# Minibinder designs against 2-C-methyl-D-erythritol 2,4-cyclodiphosphate synthase

The target was bacterial 2-C-methyl-D-erythritol 2,4-cyclodiphosphate synthase, an enzyme of isoprenoid precursor synthesis.

Target sequence: MYKVGIGYDVHQLKVGESLILGGVDIEFDKGIEGHSDGDVLVHSIIDSILGASSNGDLGKYFPSSDPKWKDCSSLKMLNIIYKDLIQGNYKIEHIDAVVILQQPNVSRYIDEMKSNILDTLNAIDFTISIKATTTDRLGFIGEGKGIACQAITTLIENR

The starting design was a three-helix minibinder of 82 residues: SRAMELVLQYKQIMRAMAREVLRKARDGEELRRMAEELKESGIIIIRKLVREADEEDREEVRRRMEAFLEKVLERLREIAAQ

The site on the target comprised a helical stretch (Asp111, Glu112, Ser115, Leu118 and Asp119) and the following loop (Asn122 to Thr127). Binder helices 1 and 3 faced it. All structures and binding effects here were computed rather than measured, and may be mistaken. Each design was made from, and compared with, the best one so far, called the baseline.

## 1. Gln12Pro

Versus the baseline, the Gln12Pro variant was predicted to be the weaker binder. Gln12, in binder helix 1, had only grazed the target's Asp111, and proline made no lasting contact, although binder Val72 now reached target Ile124. Proline lacks the backbone NH needed for helical hydrogen bonding, so a distorted helix probably mattered more than the faint contact lost. The starting design remained the baseline.

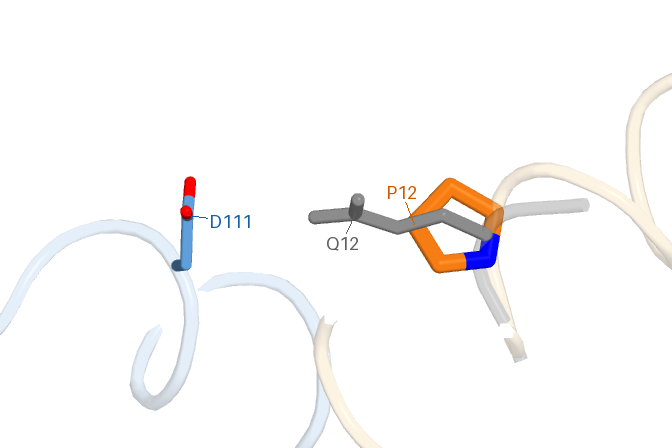
Gln12Pro beside target Asp111, with the old side chain in gray, the new one in orange and target residues in blue. Dashes in these pictures mark polar contacts in a single prediction; some don't hold up in repeat predictions, and the text doesn't count them.

## 2. Glu66Gln

Our model estimated that Glu66Gln left binding about the same. Neither side chain at this helix 3 position held a contact with the target, which likely explains why removing the charge mattered little. The swap was not kept.

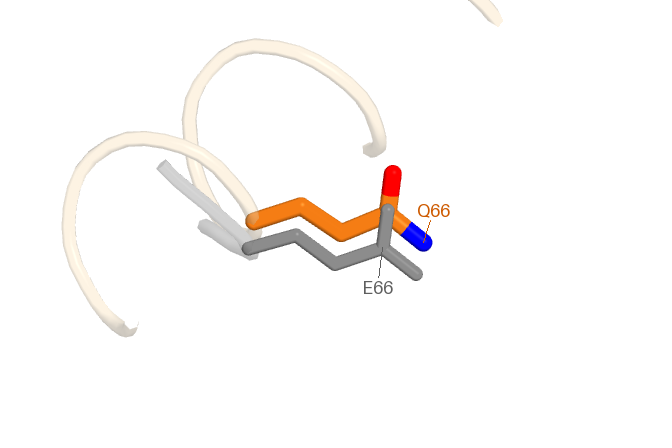
Glu66Gln, with no target residue near enough to draw.

## 3. Ala18Leu

The binder with Ala18Leu was expected to bind far less avidly than the baseline. Ala18, in helix 1, had rested against the target's Ile124, but the leucine variant could not be placed on the target with confidence. Both side chains are nonpolar, so size was the likely problem: a methyl group fitted where leucine apparently did not. Alanine stayed.

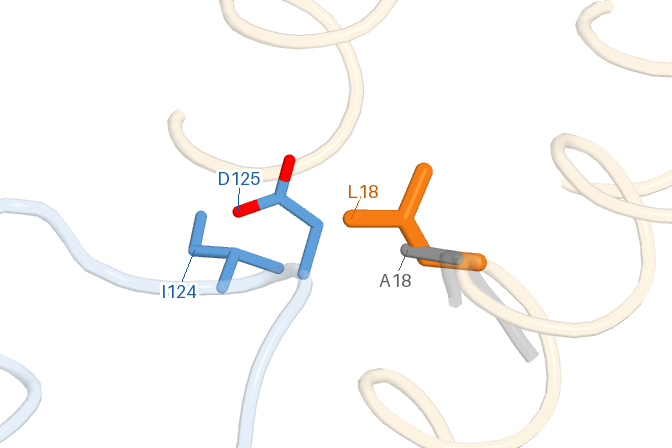
Ala18Leu near target Ile124 and Asp125.

## 4. Ile79Phe

The Ile79Phe variant was predicted to be a stronger binder than the baseline. Ile79, near the end of helix 3, had no stable contact with the target, whereas phenylalanine lay against target Ile124 and Asp125. Binder Arg75 also gained packing against target Asn122 and a hydrogen bond to its backbone. The longer, flat ring probably bridged a gap and drew helix 3 onto the loop. This design became the baseline.

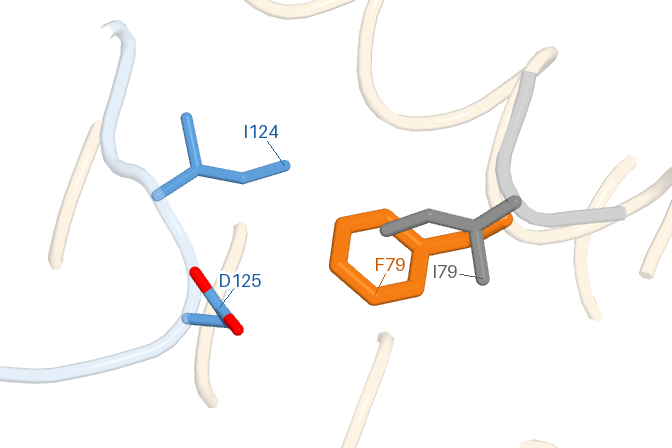
Ile79Phe beside target Ile124 and Asp125.

## 5. Val7Ile

By our model's estimate, Val7Ile made little difference to binding. Position 7 lay in helix 1, alongside interface residues, but neither valine nor the slightly larger isoleucine engaged the target. Valine was retained.

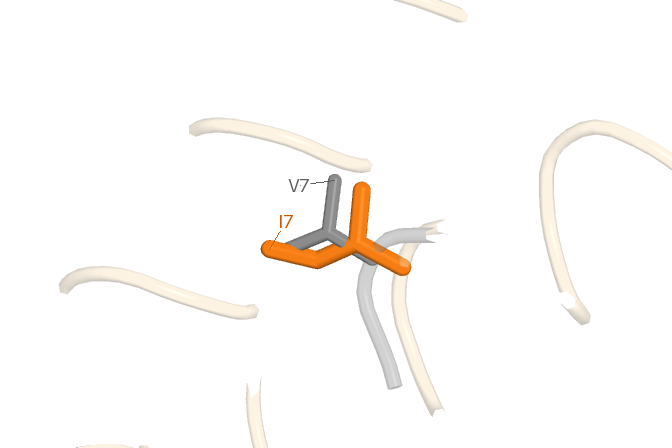
Val7Ile, with no target residue within drawing range.

## 6. Arg15Ser

With Arg15Ser, the binder was expected to hold the target much less tightly than the baseline did. Arg15, in helix 1, had formed a hydrogen bond to target Ser115, packed against Leu118 and made a salt bridge with Asp119. The serine variant had no reliable binding orientation. Arginine combines a long nonpolar stem with a charged, hydrogen-bonding tip, and a short, neutral serine presumably could replace neither. The swap was dropped.

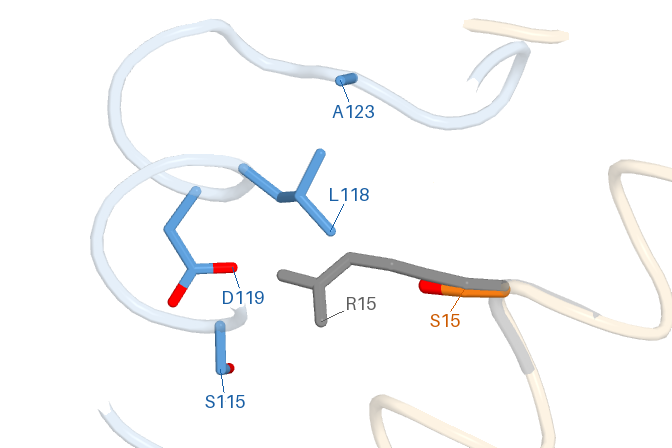
Arg15Ser, overlaid on the earlier design's pose, with target Ser115, Leu118, Asp119 and Ala123.

## 7. Met4Arg and Arg75Leu

Versus the baseline, the variant with Met4Arg and Arg75Leu came out as the stronger binder in the prediction. In helix 1, Met4 had simply leaned on the target's Glu112, while arginine formed a salt bridge with it. In helix 3, Leu75 gave up arginine's hydrogen bond to the backbone of target Asn122 but still packed against Asn122 and Ile124.

Both swaps made chemical sense, one pairing opposite charges and the other setting a nonpolar side chain against an isoleucine. Because they came together, neither could be credited alone. Both were carried into the new baseline.

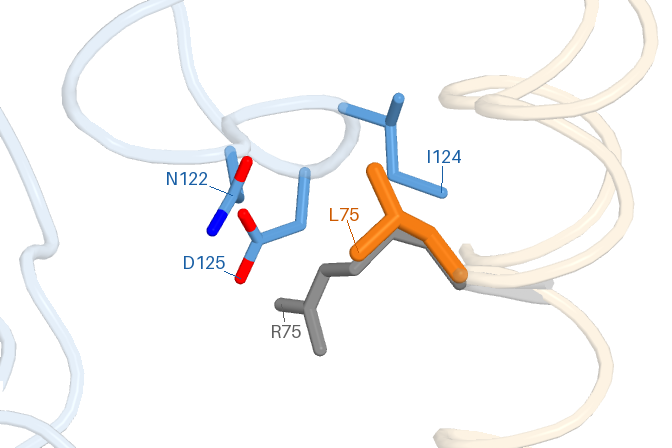
Arg75Leu beside target Asn122, Ile124 and Asp125.

## 8. Leu75Glu

Our model estimated that Leu75Glu diminished binding. Glutamate still touched the target's Ile124 but lost the contact with Asn122 that both leucine and arginine had made. It offers less nonpolar surface than either, and its negative charge may have been unwelcome near target Asp125. Leu75 stayed.

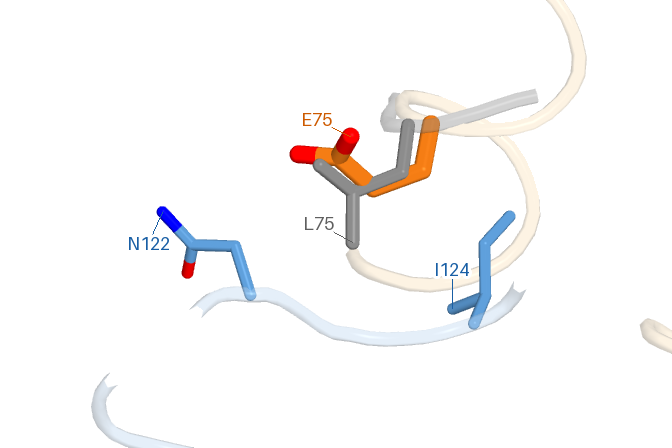
Leu75Glu beside target Asn122 and Ile124.

## 9. Lys39Arg

The binder with Lys39Arg was expected to bind about as avidly as the baseline. This helix 2 swap preserved the positive charge, and neither residue had a steady partner on the target. The baseline was unchanged.

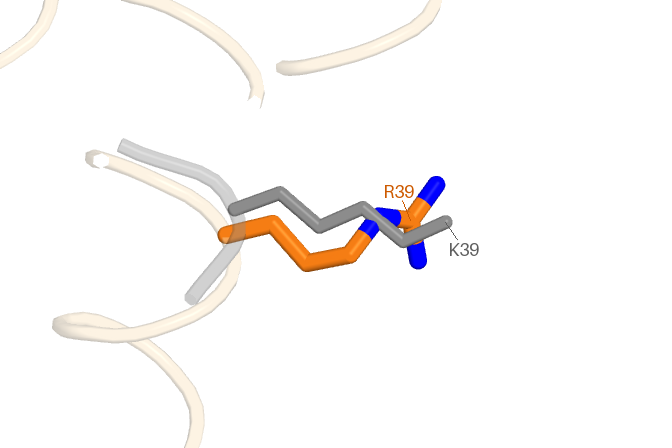
Lys39Arg, with no target residue close enough to show.

## 10. Arg19Tyr

Next to the baseline, the Arg19Tyr variant was predicted to bind more weakly. Arg19, in helix 1, had stretched along target Asp125, Phe126 and Thr127, while tyrosine reached only Asp125. A rigid ring probably could not follow the loop as the flexible arginine had. Losing a positive charge near Asp125 may also have contributed, although there had been no salt bridge. Arginine was retained.

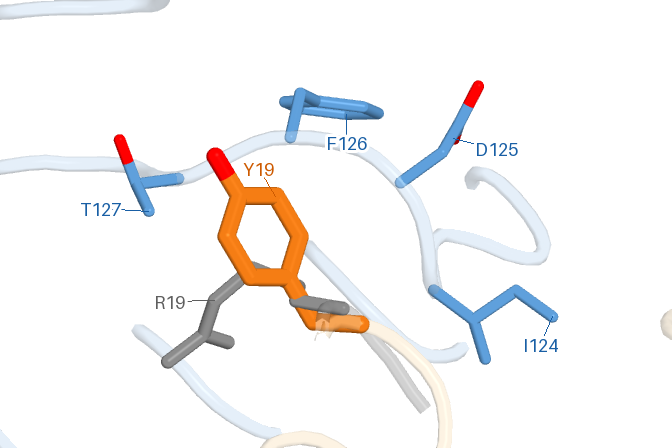
Arg19Tyr along target Ile124, Asp125, Phe126 and Thr127.

## 11. Arg15Trp and Phe79Tyr

Our model estimated that Arg15Trp and Phe79Tyr together sharply reduced binding. Binder Arg15 had hydrogen-bonded to both the side chain and backbone of target Ser115, besides contacting Leu118 and Asp119, and binder Phe79 had covered target Ile124 and Asp125. The double variant had no dependable position on the target.

Tryptophan, like serine earlier, could not supply the salt bridge to Asp119, which made it a plausible cause. The tyrosine's share could not be separated out, however, and neither swap was kept.

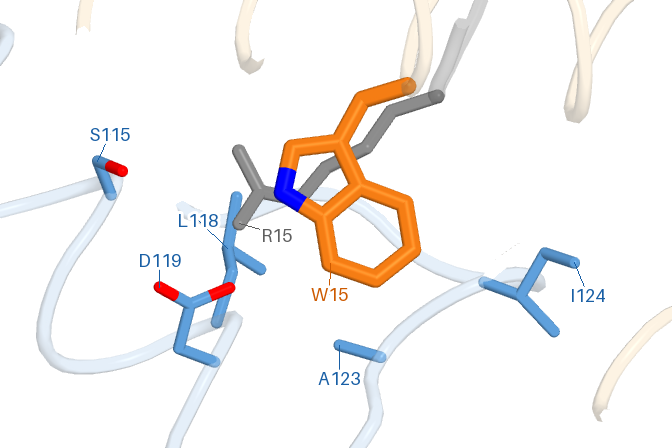
Arg15Trp among target Ser115, Leu118, Asp119, Ala123 and Ile124.

## 12. Lys11Pro

The Lys11Pro binder was expected to bind far less avidly than the baseline. Lys11 had joined Arg15 in forming salt bridges to the target's Asp119, and with proline no convincing complex emerged. The swap removed a positive charge and probably also disrupted helix 1, so either effect, or both, could have been responsible. Lysine stayed.

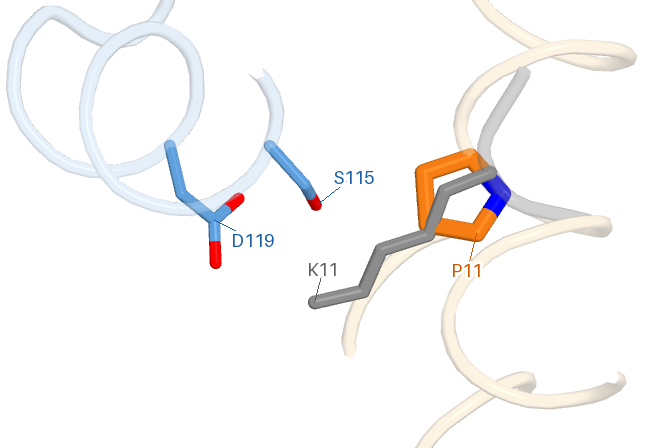
Lys11Pro near target Ser115 and Asp119.

## 13. Leu31Ile

Versus the baseline, the Leu31Ile variant was predicted to be about as good a binder. The swap exchanged nonpolar side chains of the same size in helix 2, and neither held a contact with the target. It was not carried forward.

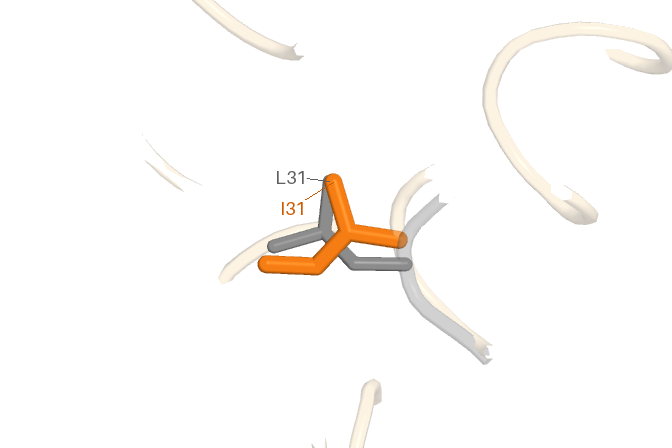
Leu31Ile, with no target residue near enough to appear.

## 14. Leu76Ala and Phe79Tyr

In our model's estimate, Leu76Ala with Phe79Tyr greatly diminished binding. In helix 3, Leu76 had packed against the target's Ile124, which alanine hardly reached. Tyr79 still lay against target Asp125 and added a hydrogen bond to it, but lost phenylalanine's contact with Ile124. Binder Ala18 also came off Ile124, while binder Val72 moved onto it.

The likeliest reading was that the nonpolar cluster around Ile124 had loosened, and the new contacts did not compensate. Phe79Tyr was never tried alone, so the loss could not be assigned to either swap. Both were dropped.

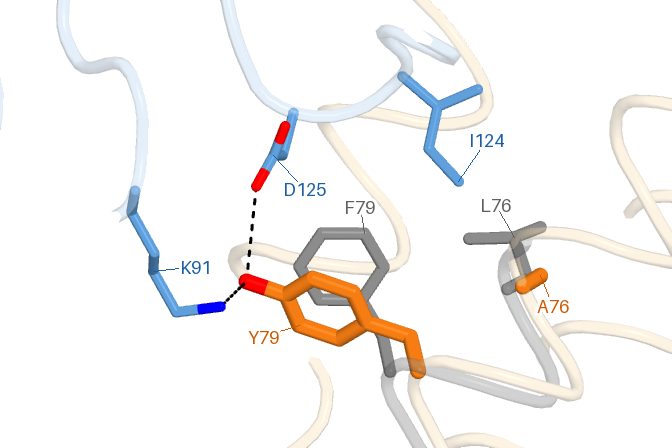
Leu76Ala and Phe79Tyr with target Lys91, Ile124 and Asp125.

## 15. Ile45Thr

The binder with Ile45Thr was expected to bind roughly as well as the baseline. Threonine made this helix 2 position smaller and more polar, but like isoleucine it had no consistent contact with the target. The swap was not adopted.

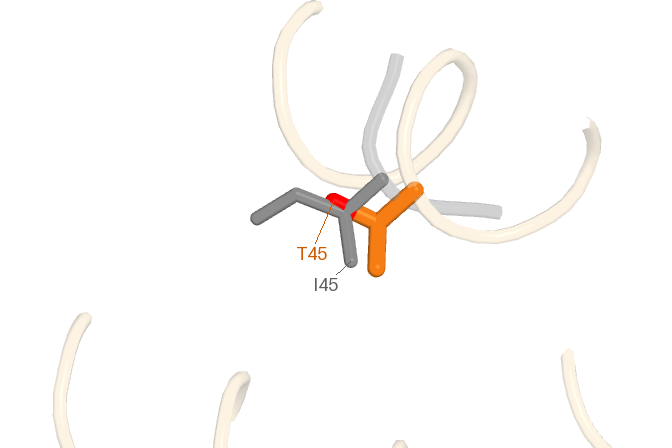
Ile45Thr, with no target residue close enough to draw.

## Final design

The best overall was design 7, which carried Met4Arg, Arg75Leu and Ile79Phe. It was predicted to bind far better than the starting design, with a confidently modelled interface.

Final sequence: SRARELVLQYKQIMRAMAREVLRKARDGEELRRMAEELKESGIIIIRKLVREADEEDREEVRRRMEAFLEKVLELLREFAAQ

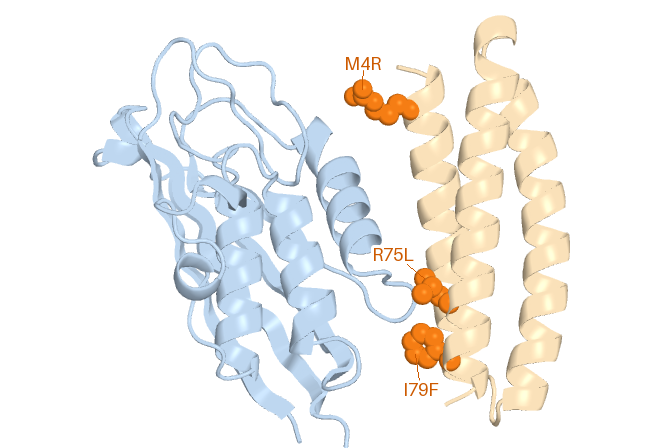
The final complex, with the target in pale blue, the binder in pale orange and side chains that differ from the start as orange spheres.

## What the target wanted from a binder

Against the acidic target helix, the predictions favored long, positively charged side chains on binder helix 1. Arg15 engaged target Ser115, Leu118 and Asp119, Lys11 also paired with Asp119, and Arg4 paired with Glu112. Binder Leu8 packed on target Glu112, and binder Gln12 hydrogen-bonded to target Asp111 in the final model.

At the loop, they favored a close nonpolar fit around target Ile124: a small Ala18, leucines at binder positions 22, 75 and 76, and the ring of Phe79. A flexible arginine at binder position 19 extended the contact to target Thr127.

The predictions argued against proline within helix 1, replacing Arg15, extra bulk at position 18, tyrosine at 19, glutamate at 75, and combining Ala76 with Tyr79. Swaps that stayed clear of the target, at binder positions 7, 31, 39, 45 and 66, left predicted binding essentially unchanged.